Engineer: The target is a type II toxin-antitoxin system RelE/ParE family toxin from Bacteroidota: MALKIEWTANAIEDYKQVVDYLLKEWPLKVAADFVNNLEERVDNLNSFPNIGMASLKDPSIRSIVITKHNKLYYRNSPGKIEILGIFDTRQSPGKNKYD

The starting nanobody is: QVQLQESGGGLVQPGGSLRLSCAASGRRASRKTMSWFRQAPGKEREFVATALRIPGLTFYADSVQGRFTVSRDNAKNTVYLQMNSLKPEDTAVYYCAIFIRTSDGRLIDYWGQGTQVTVSS

Predicted starting complex, target first:
Amino acid sequence: MALKIEWTANAIEDYKQVVDYLLKEWPLKVAADFVNNLEERVDNLNSFPNIGMASLKDPSIRSIVITKHNKLYYRNSPGKIEILGIFDTRQSPGKNKYD
Amino acid sequence: QVQLQESGGGLVQPGGSLRLSCAASGRRASRKTMSWFRQAPGKEREFVATALRIPGLTFYADSVQGRFTVSRDNAKNTVYLQMNSLKPEDTAVYYCAIFIRTSDGRLIDYWGQGTQVTVSS
Repeated sequence: MALKIEWTANAIEDYKQVVDYLLKEWPLKVAADFVNNLEERVDNLNSFPNIGMASLKDPSIRSIVITKHNKLYYRNSPGKIEILGIFDTRQSPGKNKYD
Repeated sequence: QVQLQESGGGLVQPGGSLRLSCAASGRRASRKTMSWFRQAPGKEREFVATALRIPGLTFYADSVQGRFTVSRDNAKNTVYLQMNSLKPEDTAVYYCAIFIRTSDGRLIDYWGQGTQVTVSS
């Protein structure tokens, strides 16, 4: 049975900010590559919901690396995957509310 | 194999409107982000708009922001471009595109044949 993948409002805003940045500052193919990579990695969570690294703060939260600069955070719950946010790993660790 | 079919182009007066559509087919096209590009004579092809498969998450080139609206119907695997307040500068062939990452890590682009939009008095 396929898991339901849901995006929080925070995660949608994070995603928008990354793509806006890439479209402004990088060649179009960089933005296209990011979107394809992210969507593929999210789709794979349906088959491999526990592939991410568990958070020490909340073991129900897991992260996967999308690029060298971005991690995606999700919660694996019965019947669904909830995408919580995308964190830029170049930011201060103290601003990362999931780790 | 991916196939893209564009429609809706035509001749319109400045200030007019047109609605383009692009239907994608093929096993690899399902659930992919679909984008609009355009190419005017003698110019490089440029990004126009994209609708990510998350509803409401859309992006636009500065030159069309506020005038064009991109949307998608995920069930029909179809993207639309509503073009309002058209200007002569919008005259171009409009292309629909999908970018797909292969298993060996390459990013492959698929394009429709294009539809002509002409804005003139």

How does it sit?

Analyst: Everything here, from structures to binding effects, is computed, and none of it has been tested experimentally. Numbering runs sequentially along each chain. The nanobody covers a mostly helical surface, with CDR2 against target Tyr15, Val19 and Val35, and CDR3 against target Ala32, Asp33 and Asn36. Framework Phe37 and Phe47 meet target Leu28, while binder Arg31 and Arg53 form salt bridges with target Asp43.

Engineer: Binder Phe59 touches target Lys16, Val19, Asp20 and Leu23, and binder Leu107 touches target Ala32, Asp33 and Asn36. What about Phe59 to Asn with Leu107 to Asp?

Analyst: Computed binding goes down sharply. Asn59 hydrogen-bonds to target Asp20 but leaves Lys16, and Asp107 only grazes target Lys29. Lost hydrophobic packing probably outweighs the new bond.

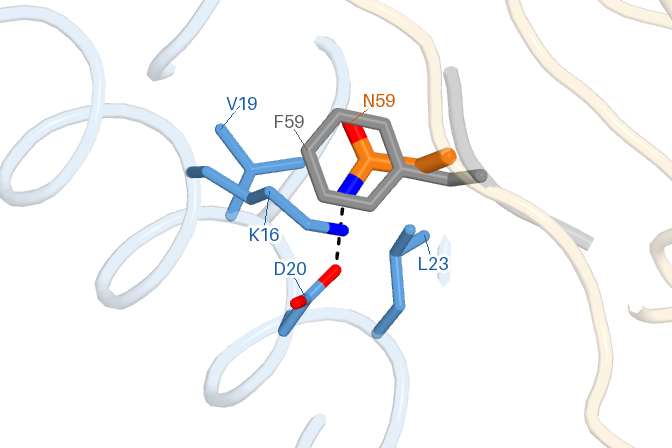
Phe59 to Asn, old side chain gray and new orange, with target Lys16, Val19, Asp20 and Leu23 in blue. Dashes in these pictures mark polar contacts in a single prediction; the text follows the consensus of the predictions, so the two can differ.

Engineer: And Ile54 to Ser with Phe99 to Tyr? Ile54 contacts target Trp7, Ile12 and Tyr15; Phe99 contacts target Ala32 and has a backbone hydrogen bond with Asn36.

Analyst: Predicted binding is stronger, making this mutant the incumbent, the design that further mutations build on. Tyr99 keeps those contacts. Ser54 largely withdraws, and binder Pro55 takes over its patch. Either mutation could be responsible.

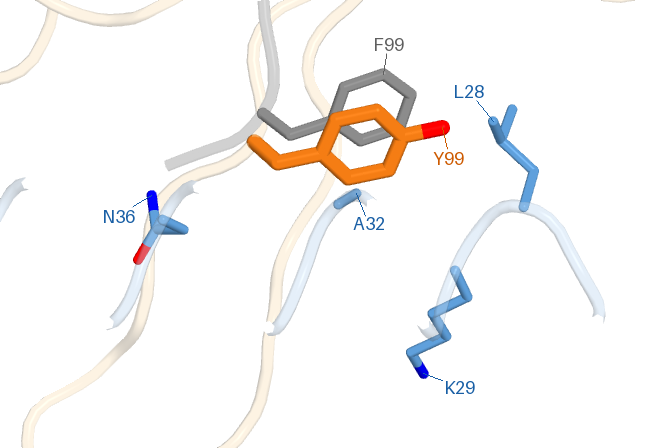
Phe99 to Tyr near target Leu28, Lys29, Ala32 and Asn36.

Engineer: Leu57 lies against target Ile12, Tyr15 and Lys16, and Tyr99 against target Ala32. What about Leu57 to Phe with Tyr99 to Met?

Analyst: That is computed to be very unfavorable. Phe57 keeps the same partners and Met99 adds target Lys29, but binder Pro55 loses target Ile12 and binder Leu107 loses target Ala32. Neighboring packing may suffer.

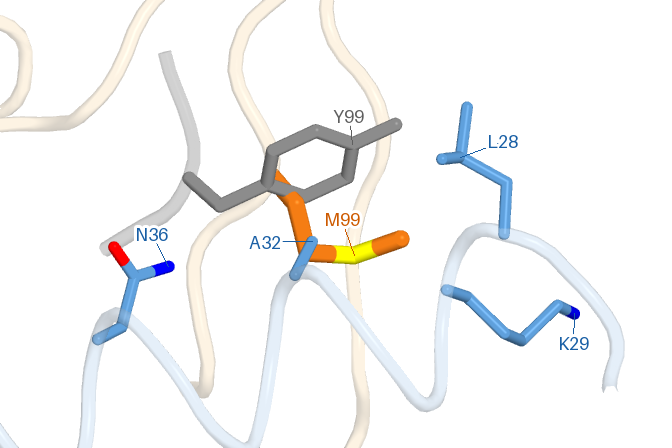
Tyr99 to Met near target Leu28, Lys29, Ala32 and Asn36.

Engineer: Leu52 rests on target Tyr15 and Val35. How does Leu52 to Phe fare with Tyr99 to Leu, beside target Ala32?

Analyst: Predicted binding is much weaker. Phe52 trades target Tyr15 for Val19, Leu99 adds target Lys29, and binder Leu107 again loses target Ala32. The new shapes probably fit less well despite being hydrophobic.

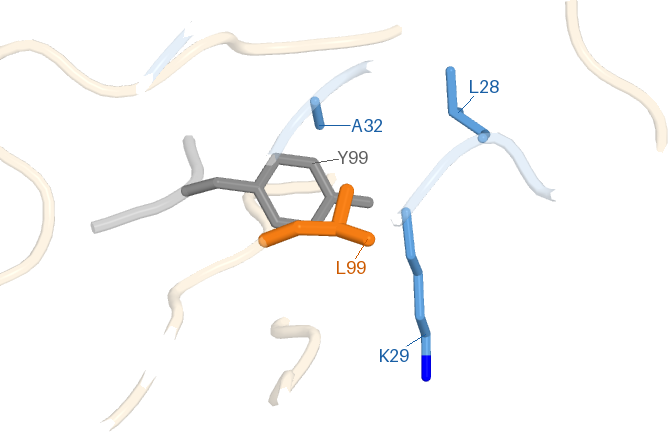
Tyr99 to Leu near target Leu28, Lys29 and Ala32.

Engineer: What about Tyr99 to Arg, at that same Ala32 contact, with Arg101 to Lys? Arg101 forms a salt bridge with target Asp33.

Analyst: Computed binding goes down. Arg99 takes over the bridge but leaves target Ala32, while Lys101 merely brushes target Glu40. Relocating the bridge apparently cannot repay the lost packing.

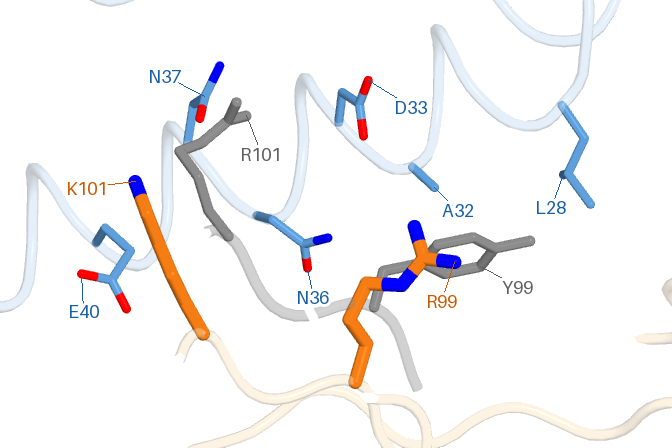
Tyr99 to Arg and Arg101 to Lys near target Ala32, Asp33, Asn36 and Glu40.

Engineer: And Leu52 to Ala with Leu107 to Tyr? Leu52 covers target Tyr15 and Val35; Leu107 spans target Lys29, Ala32, Asp33 and Asn36.

Analyst: The pair is predicted to be strongly deleterious. Ala52 hardly reaches the target, and Tyr107 retains only Lys29 and Asp33. Alanine seems too short, and tyrosine may be too bulky.

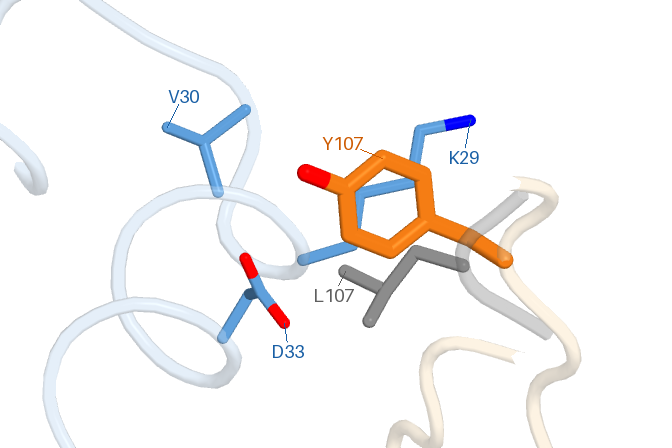
Leu107 to Tyr near target Lys29, Val30 and Asp33, with the old binder laid onto the new pose.

Engineer: Pro55 touches target Trp7, Ile12 and Tyr15, and Phe59 covers the patch around target Val19. What about Pro55 to Tyr with Phe59 to Met?

Analyst: Computed binding goes down steeply. Tyr55 keeps only target Trp7, and Met59 only target Leu23, suggesting that both patches are poorly covered.

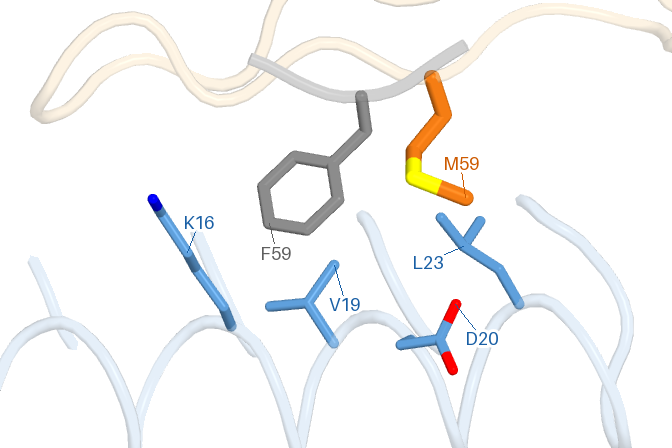
Phe59 to Met near target Lys16, Val19, Asp20 and Leu23.

Engineer: And Thr33 to Asn with Arg53 to Asn? Thr33 touches target Val35, both hydrogen-bond to target Glu39, and Arg53 pairs with target Asp43.

Analyst: Predicted binding is weaker. Asn33 still bonds to Glu39 but leaves Val35, and Asn53 has no lasting contact. Removing a positive charge beside this acidic patch probably contributes.

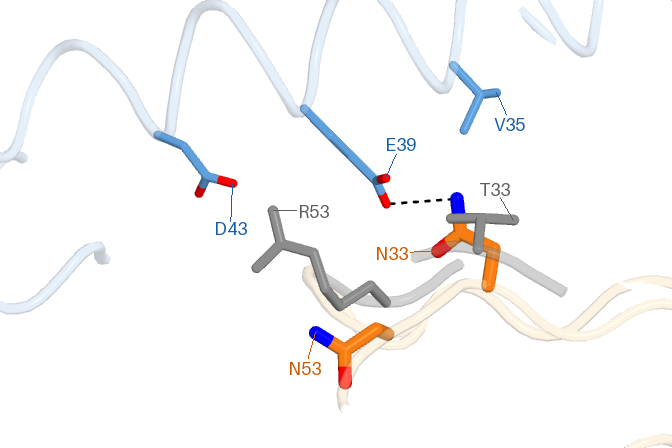
Thr33 to Asn and Arg53 to Asn near target Val35, Glu39 and Asp43.

Engineer: Suppose Leu52 to Phe, at target Tyr15 and Val35, comes with Arg101 to Lys, at target Asp33?

Analyst: That is computed to be highly unfavorable. Phe52 adds target Glu39 and Lys101 keeps the salt bridge, though not the bond to Asp33's backbone. Binder Pro55 loses target Tyr15, so the larger ring may disturb its neighbors.

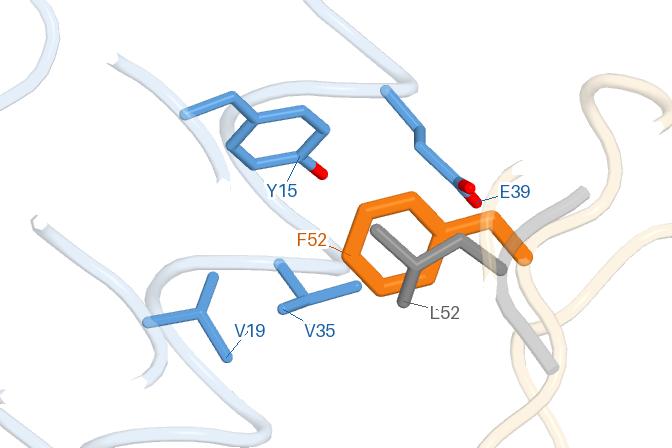
Leu52 to Phe near target Tyr15, Val19, Val35 and Glu39.

Engineer: What about Thr33 to Ile with Tyr99 to Trp? Thr33 meets target Val35 and Glu39, and Tyr99 meets target Ala32 and Asn36.

Analyst: Computed binding goes down. Ile33 loses the hydrogen bonds to Glu39. Trp99 reaches target Leu28 and Lys29, but binder Phe47 loses Leu28, so the larger ring may simply displace existing packing.

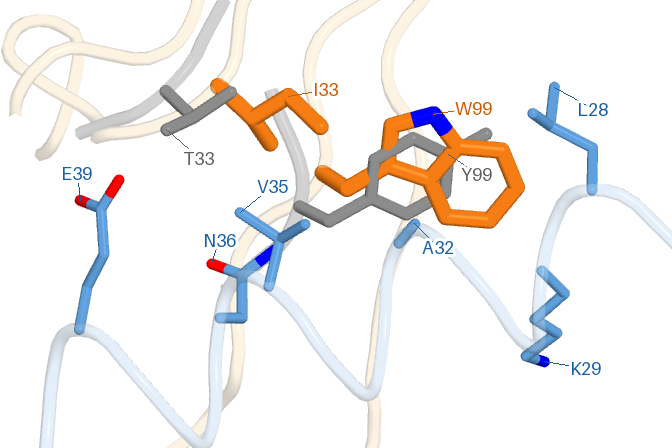
Tyr99 to Trp and Thr33 to Ile near target Leu28, Lys29, Ala32, Val35 and Glu39.

Engineer: In the incumbent, Arg31 has no stable contact, while Pro55 lies on target Trp7, Ile12 and Tyr15. What about Arg31 to Ala with Pro55 to Gly?

Analyst: This mutant is predicted to be beneficial and becomes the incumbent. Ala31 stays unengaged and Gly55 only skims Ile12, but binder Lys32 now settles against target Asn36, Glu39 and Glu40. The loops may seat better, though neither mutation can be credited alone.

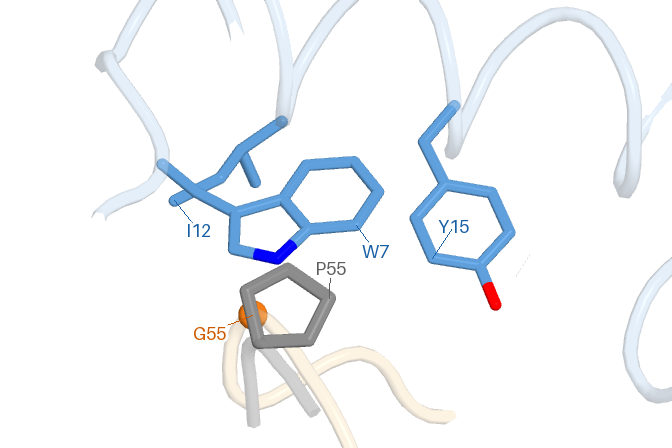
Pro55 to Gly near target Trp7, Ile12 and Tyr15.

Engineer: And Ser30 to Gly with Asp104 to Ser? Neither old residue consistently touches the target.

Analyst: The pair is predicted to be neutral, so the incumbent stays. Neither replacement engages the target, which probably explains it.

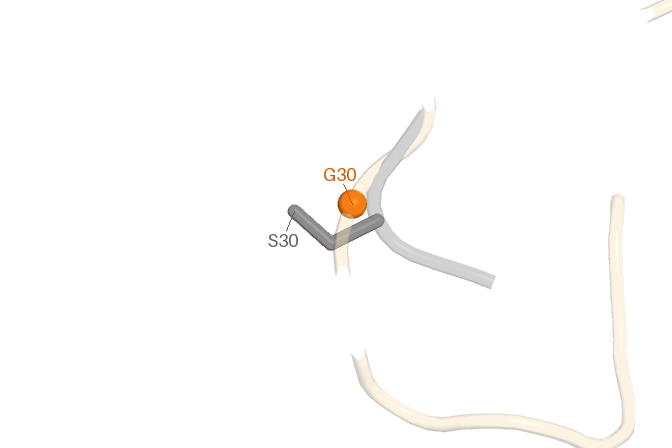
Ser30 to Gly, with no target residue close enough to draw.

Engineer: Tyr99 now contacts target Leu28, Lys29, Ala32 and Asn36, and Ile100 grazes Asn36. What about Tyr99 to Gln with Ile100 to Arg?

Analyst: Predicted binding is about the same, and neither is kept. Gln99 makes only glancing contacts and Arg100 no steady ones. A new salt bridge from binder Lys32 to target Asp43 may compensate.

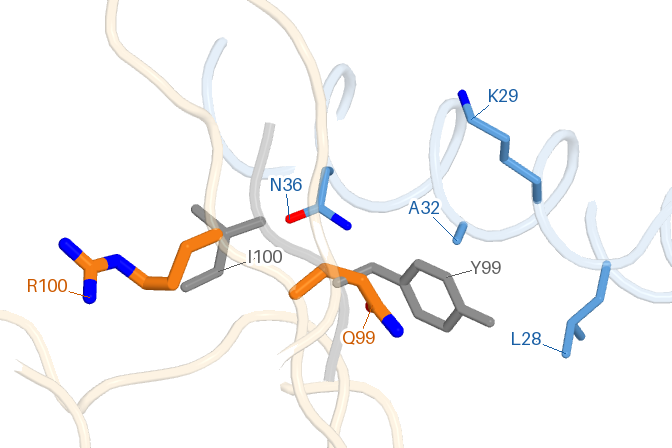
Tyr99 to Gln and Ile100 to Arg near target Leu28, Lys29, Ala32 and Asn36.

Engineer: And Leu52 to Glu with Arg53 to His? Leu52 sits on target Tyr15 and Val35, while Arg53 pairs with target Glu39 and Asp43.

Analyst: Predicted binding is far weaker, and no reliable pose emerges, so the new contacts are unknown. Plausibly, a carboxylate suits neither the hydrophobic patch nor its acidic neighbors, and histidine replaces arginine's charge poorly.

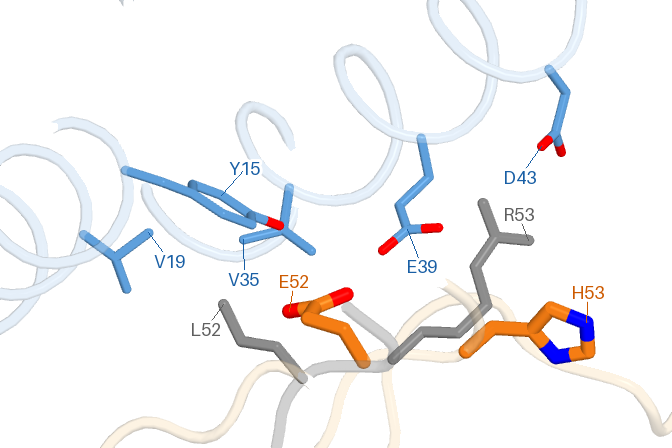
Leu52 to Glu and Arg53 to His with target Tyr15, Val35, Glu39 and Asp43.

Engineer: What about Phe59 to His, on the target's Val19 patch, with Leu107 to Val, on the patch around target Ala32?

Analyst: Computed binding goes down greatly, and the pose shifts. His59 hydrogen-bonds to target Asp20 and trades Leu23 for Tyr15; Val107 keeps only target Asp33. Both probably supply too little hydrophobic surface.

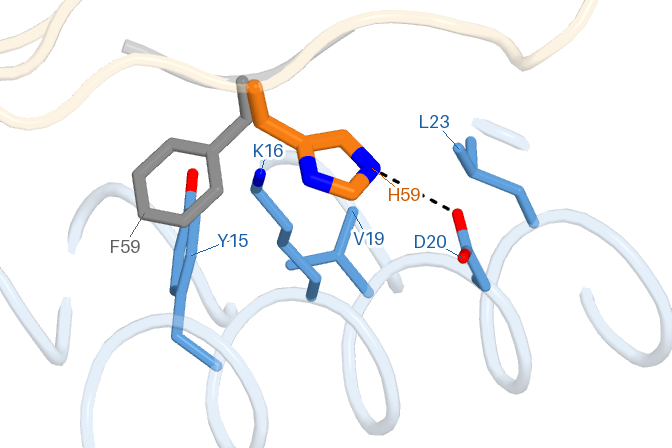
Phe59 to His near target Tyr15, Val19, Asp20 and Leu23, with the old binder laid onto the new pose.

Engineer: And Leu52 to Ser, at target Tyr15 and Val35, with Phe59 to Trp, at target Lys16, Val19, Asp20 and Leu23?

Analyst: That is predicted to be severely deleterious. Ser52 exchanges its packing for a hydrogen bond to target Glu39. Trp59 reaches target Val35 but abandons Lys16 and Asp20, apparently a poor exchange.

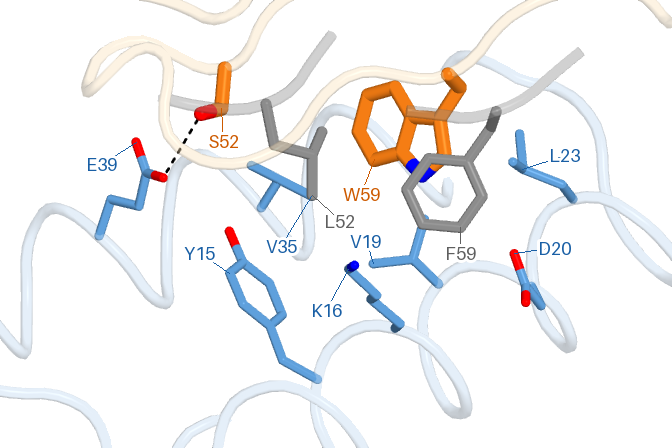
Phe59 to Trp and Leu52 to Ser near target Tyr15, Val19, Leu23, Val35 and Glu39.

Engineer: Lys32 leans on target Asn36, Glu39 and Glu40. What about Lys32 to Met with Phe59 to Tyr, on the target's Val19 patch?

Analyst: Predicted binding is much weaker. Met32 disengages, while Tyr59 keeps its partners and adds target Tyr15 and a hydrogen bond to Asp20. Binder Phe47 moves from target Leu28 to Leu23. That rearrangement or the missing lysine could be the cost.

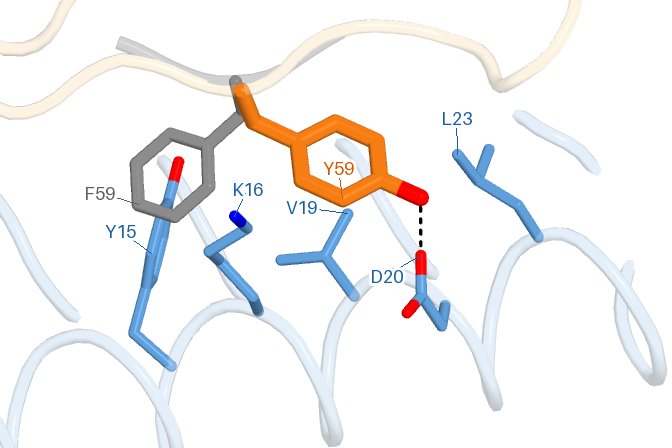
Phe59 to Tyr near target Tyr15, Val19, Asp20 and Leu23, with the old binder laid onto the new pose.

Engineer: And Lys32 to Pro, from those same contacts, with Arg101 to Tyr? Arg101 pairs with target Asp33 and touches Asn36 and Asn37.

Analyst: Computed binding is essentially unchanged, and the incumbent remains. Pro32 rests on target Val35, Asn36 and Glu39, while Tyr101 hydrogen-bonds to Asp33 and still touches both asparagines. Neither positive charge seems essential when contact is preserved.

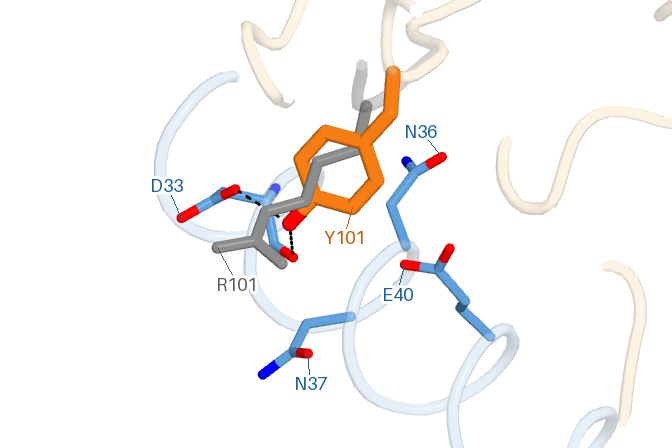
Arg101 to Tyr near target Asp33, Asn36, Asn37 and Glu40.

Engineer: What about Ser35 to Val with Tyr99 to Arg? Ser35 brushes target Leu28, and Tyr99 covers target Leu28, Lys29 and Ala32.

Analyst: The mutant is computed to be very unfavorable. Binder Val35 has no steady partner, and Arg99 pairs with target Asp33 but approaches target Lys29. Repulsion there, together with binder Lys32 losing its contacts, may explain the drop.

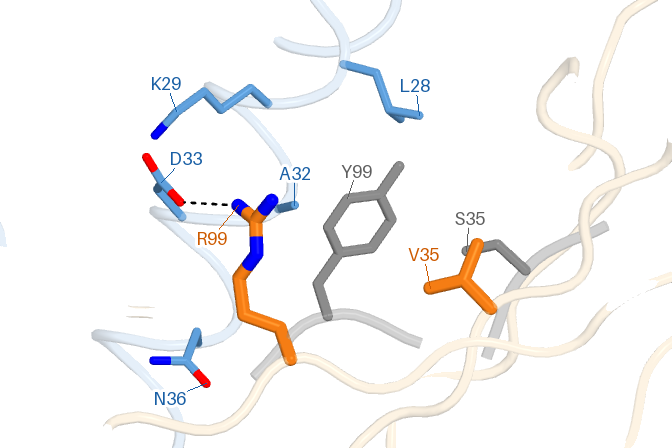
Tyr99 to Arg and Ser35 to Val near target Leu28, Lys29, Ala32 and Asp33.

Engineer: Which design is best overall?

Analyst: The one carrying Arg31 to Ala, Ile54 to Ser, Pro55 to Gly and Phe99 to Tyr. Its interface is confidently modeled, and its predicted binding is stronger than the starting design's: QVQLQESGGGLVQPGGSLRLSCAASGRRASAKTMSWFRQAPGKEREFVATALRSGGLTFYADSVQGRFTVSRDNAKNTVYLQMNSLKPEDTAVYYCAIYIRTSDGRLIDYWGQGTQVTVSS

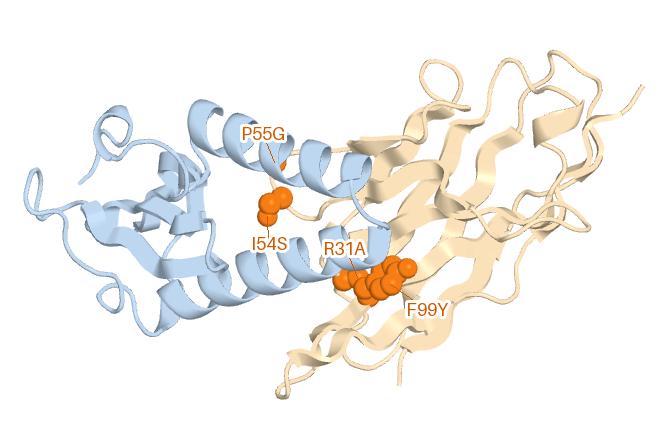
The final complex, target pale blue and binder pale orange, with side chains that differ from the start as orange spheres.

Engineer: What does this target want from a binder?

Analyst: The mutations come in pairs, so single-position preferences are inferences. The predictions favor closely fitted hydrophobic side chains: Leu52 on target Tyr15 and Val35, Phe59 around target Val19 and Leu23, and Leu107 around target Ala32. They also favor Arg53 beside target Glu39 and Asp43, retaining Thr33 and Leu57, and small residues at binder positions 54 and 55.

Binder positions 32, 99 and 101 allow some latitude: lysine, tyrosine and arginine serve there, and mutants containing proline, glutamine and tyrosine, respectively, are predicted to be neutral. The predictions argue against arginine at 99, lysine at 101, and resizing the hydrophobic anchors or trading their packing for a hydrogen bond.